How does a small helical protein grip a surface where greasy side chains, charges and exposed backbone lie side by side? Covering the nonpolar parts is favorable, but any polar group buried along the way loses its water and needs a new partner. That is the problem posed by our target, an MSMEG_0570 family nitrogen starvation response protein from Actinomycetes. Its site is mostly loop, rich in proline, with some helix and strand alongside.

The target sequence: MPEMTMTVRWPDGREQECYSPSLVLHDYLAPGSYPVAEFERRSLQALEVASARVKEKFGFACTSAAATAAQIRHAAARYAPADAVTVVRLWPPLPGAAR

The starting design, a 94-residue minibinder: SREEAIRVMEEVIRIVKENLPEEYRGQIRYLKRILRLLKESDEAVEFFAKVLVEAREIRREVGGRRMSRDEMIRFVELLFILRIGYREWKARNQ

In silico complex, binder last:
């Protein structure tokens, strides 16, 4: 399992795979429905935390986290902030968690 | 030190094999590649030092007992951070 993946279904039914460099998405999101604005806010917060951990340990900016953040921001701009987006799946699950 | 870094990395690999769910076993391949780098390069030891220090701290806190869920989550996060470091190392040393 090279990266954490998040499967998202946008308000118009479009599905998208997002990749995260860390498991920190689990701290901010769970499978279920969110307003687009809230989903974007939580996703960007999680990716910023992941990027900060990388910078602390290695001293470089995590380009993978930045790329995913840009992907999400771009996709979210297509929809109204209050429209519903669904987090379909977060993989892998945290250790010891139900799937 | 290189010897200590190698020991810590060997322990990380063992924990992944023995204590983590199967969906994390795909991490072993790059961990073994990091282990090889540590054996060959003092620069690699310095590059991974902070992550390896944290891995050792988790292991010390756990001791001989089973890892708690929170400890396991912290440990798995380090695996993802190690992977990011390995990819950067390869990019710089290609």
């Amino acid at each position: 399992m090279p990266e954490m993946t998040m499967t998202v279904r946008w308000p118009d039914g479009r599905e998208q795979e997002c990749y995260s460099p860390s498991l920190v998405l689990h701290d901010y999101l769970a499978p279920g429905s969110y307003p687009v604005a809230e989903f974007e806010r939580r996703s960007l917060q999680a990716l910023e935390v992941a990027s900060a951990r990388v910078k602390e340990k290695f001293g470089f900016a995590c380009t993978s986290a930045a790329a995913t953040a840009a992907q999400i921001r771009h996709a979210a701009a297509r929809y109204a902030p209050a429209d519903a987006v669904t987090v379909v799946r977060l993989w892998p699950p945290l250790p010891g968690a139900a799937r | 030190s290189r010897e200590e870094a190698i020991r810590v990395m060997e322990e990380v690999i063992r924990i992944v094999k023995e204590n983590l769910p199967e969906e994390y076993r795909g991490q072993i391949r790059y961990l073994k590649r990091i282990l090889r780098l540590l054996k060959e390069s003092d620069e690699a030891v310095e590059f991974f030092a902070k992550v390896l220090v944290e891995a050792r701290e988790i292991r010390r806190e756990v001791g001989g007992r089973r890892m708690s869920r929170d400890e396991m989550i912290r440990f798995v996060e380090l695996l993802f951070i190690l992977r990011i470091g390995y990819r950067e190392w390869k990019a710089r040393n290609q």

All the structures and binding outcomes here come from computation, and none has been measured. Each variant is built on the working design, the best so far, and compared with it. Edits always refer to the binder.

## E23A, V51M and R83A

Together, E23A, V51M and R83A are expected to hurt badly. Binder residue 23, in helix 2, still touches target W91. In helix 3, M51 keeps the valine's contact with target F58 but loses K57. In helix 4, A83 gives up the arginine's salt bridge to target E3 and its hydrogen bond to the P2 backbone. Lost polar contacts could matter, but the blame can't be divided among simultaneous edits. We keep the starting design.

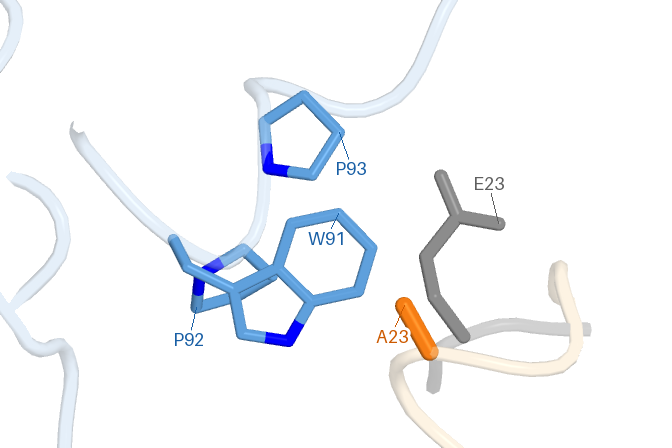
E23A near target W91, P92 and P93, with the old side chain in gray, the new one in orange and target residues in blue. These views use one predicted model apiece and draw its polar contacts as dashes; the discussion ignores those that don't recur across predictions.

## V76A

Trimming helix 4 with V76A is expected to help. The valine rests against target L23, whereas the alanine meets P95. Elsewhere, binder P21, Y24 and R69 gain contacts with target P95, L23 and G96, respectively. A smaller nonpolar side chain may let these target loops settle closer. V76A enters the working design.

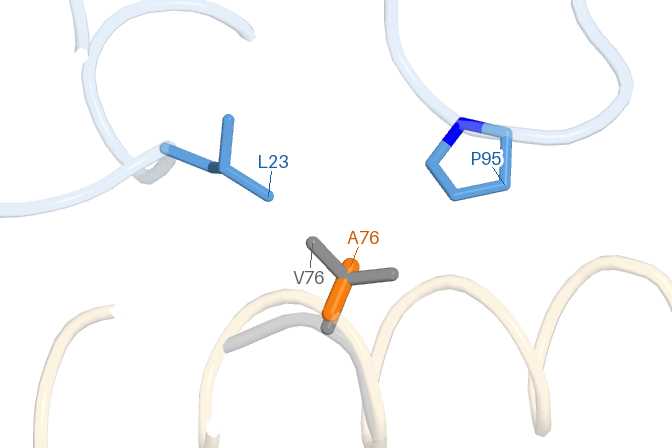
V76A with target L23 and P95.

## A76D

At the same position, A76D is expected to hurt severely. The aspartate trades the contact with target P95 for L23, hydrogen bonding to its backbone. The binder also moves on the target: E23 loses target W91, and Y24 loses P92 and its hydrogen bond to P93. A charge is probably hard to accommodate between leucine and proline, even with a new bond. Alanine stays.

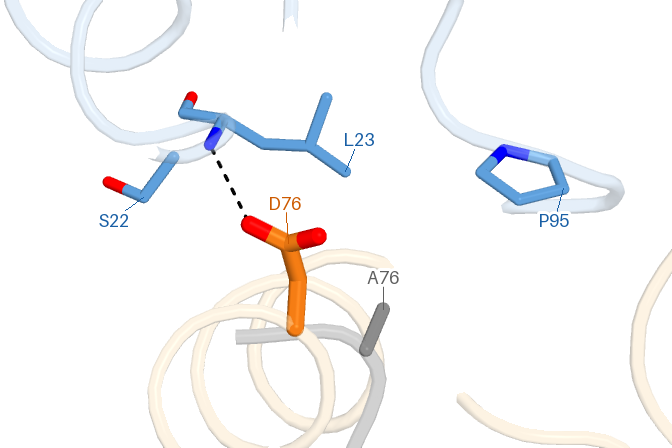
A76D with target S22, L23 and P95.

## E88H

E88H, near the end of helix 4, is expected to make little difference. Both side chains lie against target F60, although binder I84 loses touch with target C62. The phenyl ring seems about as content beside histidine as beside glutamate's carbon chain. We keep E88.

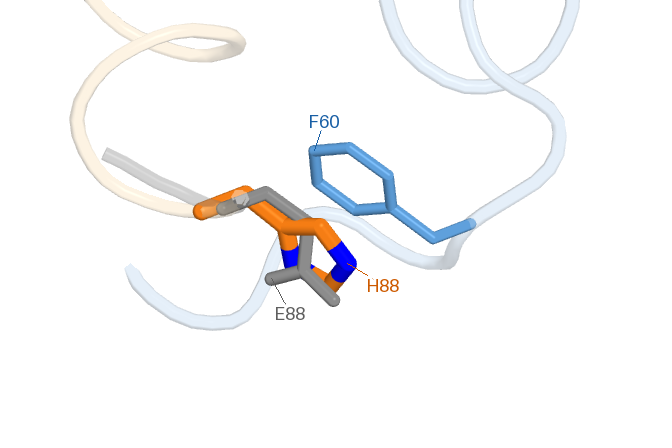
E88H beside target F60.

## R83Q

The expected effect of R83Q is close to neutral. Arginine touches target M1 and forms a salt bridge with E3, while the uncharged glutamine touches P2 instead. Binder R87 gains contact with target E3, perhaps compensating. The salt bridge from position 83 looks dispensable, but the edit is not adopted.

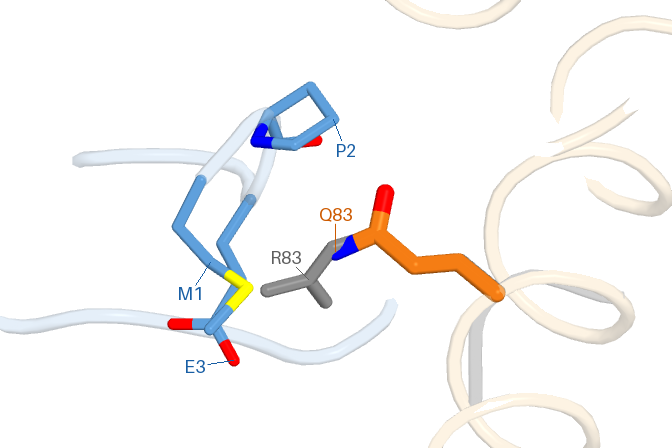
R83Q with target M1, P2 and E3.

## Q27Y, R87W and E88I

The combination of Q27Y, R87W and E88I is expected to hurt. In helix 2, Y27 reaches target P2, where glutamine had no lasting partner. Neither arginine nor tryptophan at 87 holds a consistent contact in this comparison. I88 touches target F58 as well as F60, but binder I84 loses F60 and C62. The added hydrophobic bulk may simply displace existing packing, though no single edit can be blamed. All are dropped.

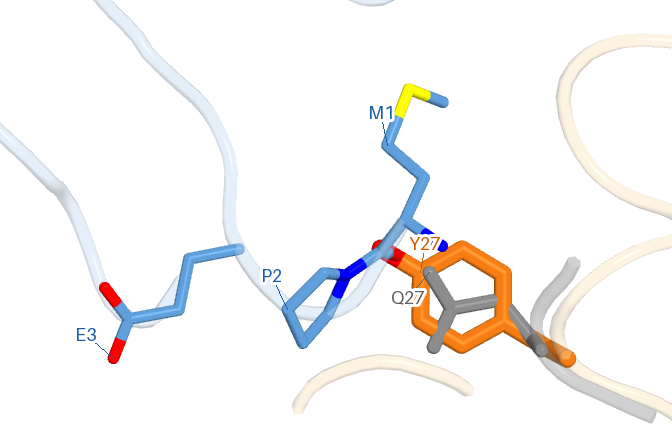
Q27Y near target M1, P2 and E3.

## E23D

Shortening an acid with E23D is expected to neither help nor hurt. The aspartate keeps the contact with target W91, adds P93 and forms a salt bridge with R99. That arginine ends the target chain, where mobility and exposure to water could make an ion pair worth little. E23 remains.

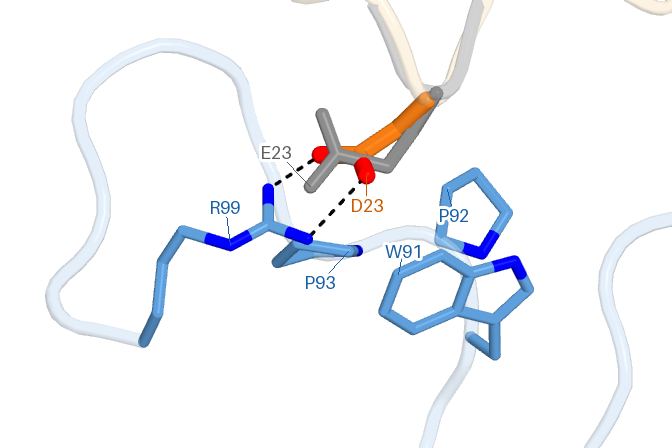
E23D with target W91, P92, P93 and R99.

## Q27H

On its own, Q27H is expected to help. Histidine settles against target P2, which the glutamine did not reliably reach, and binder Y86 picks up target M1. Flat rings often sit well against proline, a plausible source of the gain. Tyrosine also reached P2, but its companion edits obscure its effect. Q27H joins V76A in the working design.

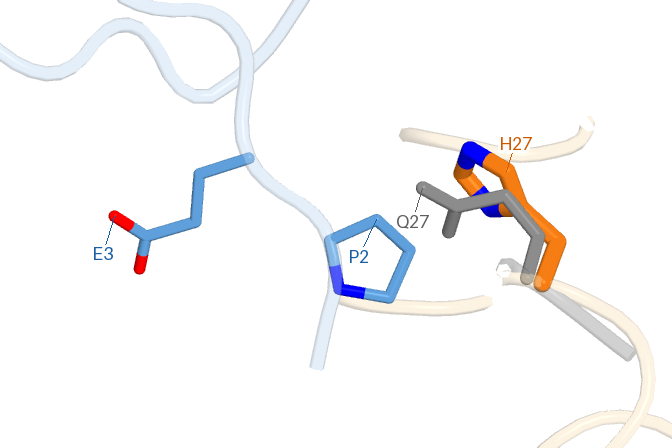
Q27H beside target P2 and E3.

## E88H with H27 in place

Made on the updated design, E88H is again expected to change little. The contact with target F60 persists, while binder Y86 loses target M1 and binder R87 loses a salt bridge to target E3. Those contacts seem to come and go at little cost. The working design keeps glutamate.

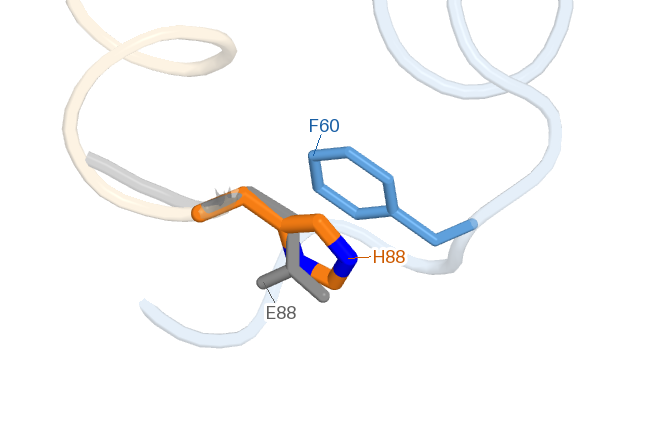
E88H next to target F60.

## F80V

F80V, in the middle of helix 4, is expected to hurt. The phenylalanine spans target E3, M4, P21, S22, L23 and P92, and valine reaches only P21 and L23. Binder R83 and Y86 also lose contacts at the start of the target chain. Valine is still hydrophobic, so what is missing is probably the ring's breadth, which bridges separate stretches of the target. F80 stays.

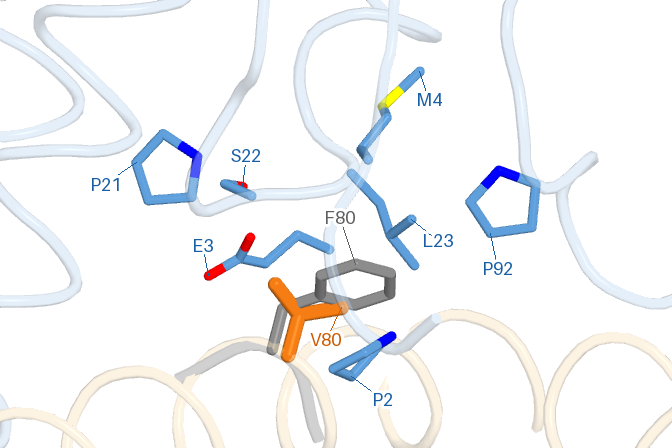
F80V among target P2, E3, M4, P21, S22, L23 and P92.

## E77G

Removing a helix 4 side chain with E77G is expected to hurt a great deal. Glutamate accepts a hydrogen bond from the backbone of target L23 and forms a salt bridge with R53. Glycine can do neither and only grazes L23. Helix 3 contacts rearrange too, with binder F47 and F48 losing target F58. The carboxylate looks like an anchor, although glycine may also weaken the helix. We keep E77.

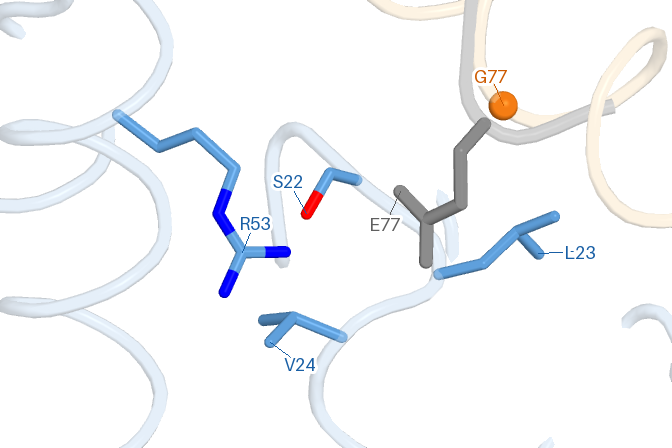
E77G with target S22, L23, V24 and R53.

## K32R

K32R is expected to leave binding essentially unchanged. Neither side chain at this helix 2 position makes a lasting contact with the target, and the positive charge is preserved. The swap is not carried forward.

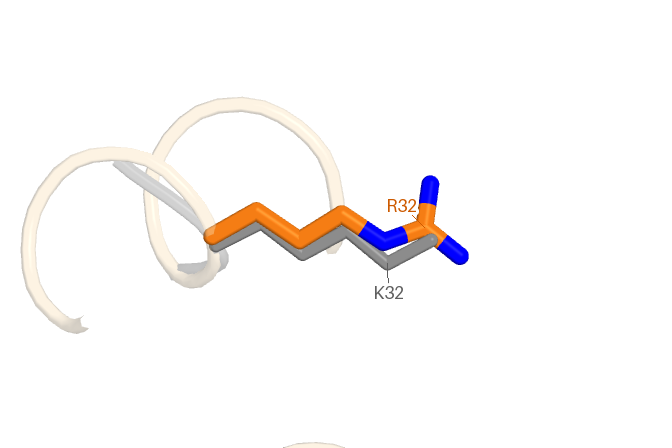
K32R, with no target residue close enough to be drawn.

## E77W

With E77W, the edit is expected to hurt heavily. Tryptophan touches target S22 but replaces neither the hydrogen bond to L23 nor the salt bridge to R53. Once more, binder F47 and F48 come off target F58. Since the smallest and largest residues both fare poorly, the likely common cause is the missing carboxylate. The working design is unchanged.

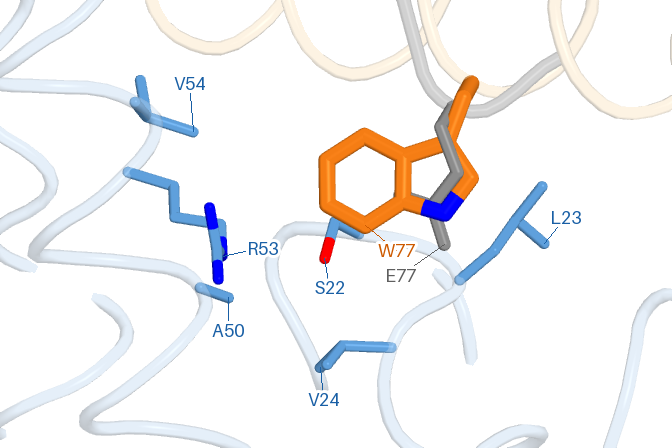
E77W with target S22, L23, V24, A50, R53 and V54.

## I81L, R83S and I84A

Changing helix 4 with I81L, R83S and I84A is expected to help. Isoleucine 81 touches target K57 and F58, while leucine lies along R53, V54 and K57. S83 only brushes target P2, giving up the arginine's backbone hydrogen bond and its salt bridge to E3. A84 retains just faint contact with target P21, V54 and F60.

Meanwhile, binder F47, F80 and R87 gain contacts with target F60, P2 and E3, respectively. Less bulk may let the helix seat better, but no edit can be credited alone. All three enter the working design.

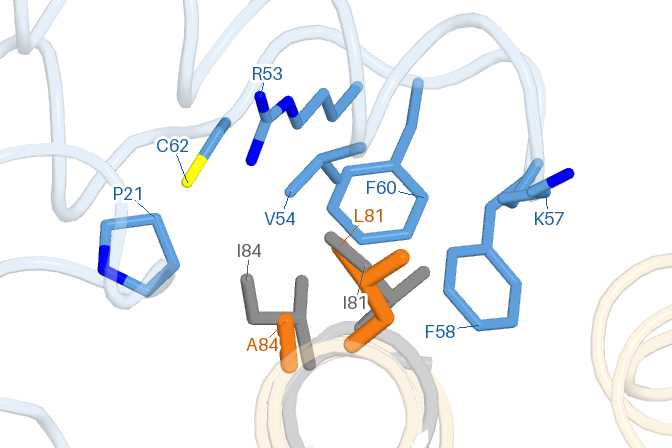
I81L and I84A with target P21, R53, V54, K57, F58, F60 and C62.

## F80N, S83R and E88H

A large loss is expected from F80N, S83R and E88H, which together hurt the design. The small, polar N80 touches target P21 and S22, abandoning the ring's contacts with P2, E3, M4, L23 and P92. R83 regains target M1, E3 and the hydrogen bond to P2, and H88 stays against F60. Given the F80V result, losing the ring is the leading suspect, though it isn't isolated here. None of these edits is kept.

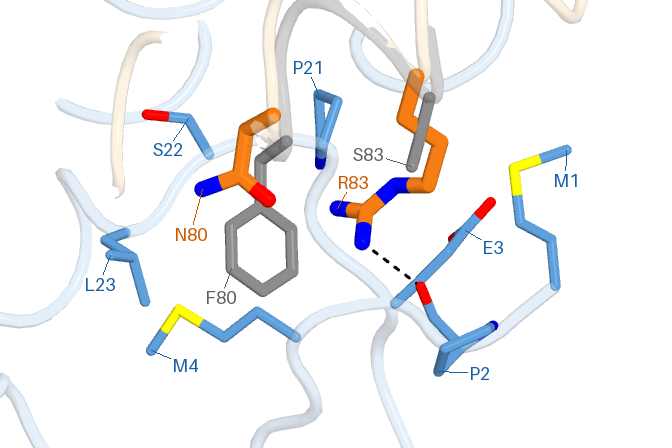
F80N and S83R with target M1, P2, E3, M4, P21, S22 and L23.

## F48M

In helix 3, F48M is expected to have no real effect. Methionine takes over the contact with target F58, while binder E77 loses some packing against target R53. A flexible hydrophobic chain apparently serves about as well as a ring here. We retain F48.

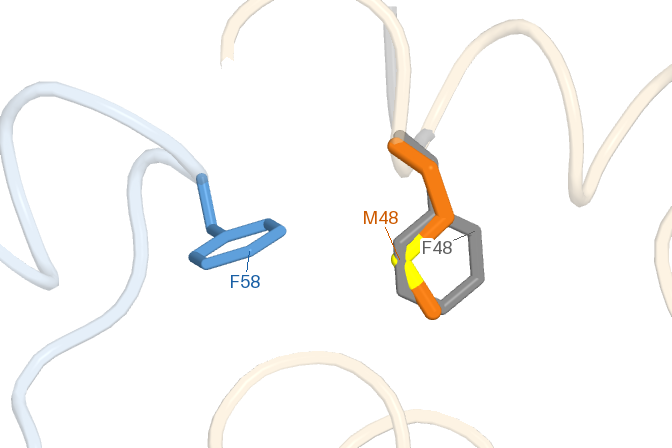
F48M against target F58.

## E54L

For E54L, also in helix 3, the expected result is a draw. The salt bridge to target K57 gives way to a glancing contact, and binder L81 loses K57 too. The contacts alone don't explain why this costs so little, though water may compete with that ion pair. E54 stays.

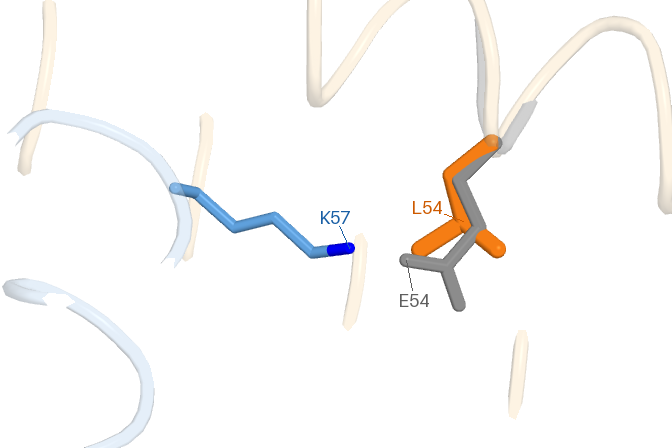
E54L beside target K57.

## What this target wants

The best design overall carries V76A, Q27H, I81L, R83S and I84A. It is predicted to bind far better than the starting design, and its modelled interface is a confident one.

The final sequence: SREEAIRVMEEVIRIVKENLPEEYRGHIRYLKRILRLLKESDEAVEFFAKVLVEAREIRREVGGRRMSRDEMIRFAELLFLLSAGYREWKARNQ

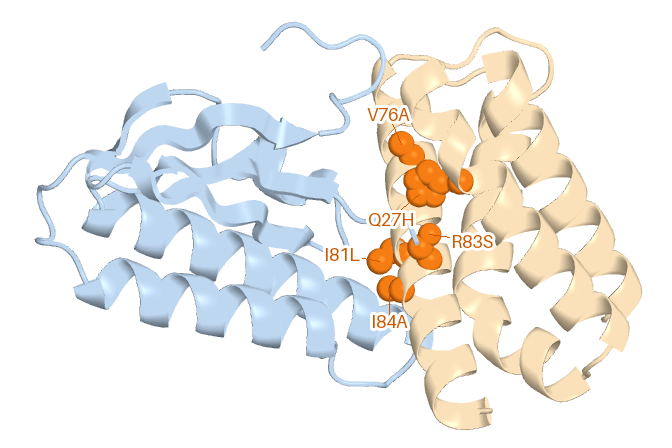
The final complex, with the target in pale blue, the binder in pale orange and side chains that differ from the start as orange spheres.

The predictions favor an interface centered on binder helix 4. Position 77 calls for a carboxylate that can pair with target R53 and the L23 backbone. Position 80 does best with a broad aromatic ring spanning target M4, L23 and P92. Position 76 prefers a small nonpolar side chain beside target P95. Leucine at 81 with small residues at 83 and 84 is favored as a set.

On the flanks, the predictions favor histidine at binder position 27, against target P2. Binder Y24 covers the target's proline-rich loop and helix 3 presents hydrophobic side chains to target F58, though Y24 was never varied and position 48 accepts methionine. Salt bridges from binder positions 23, 54 and 83 appear optional.

The changes to avoid, by these predictions, are aspartate at 76, a smaller side chain at 80 and loss of the acid at 77.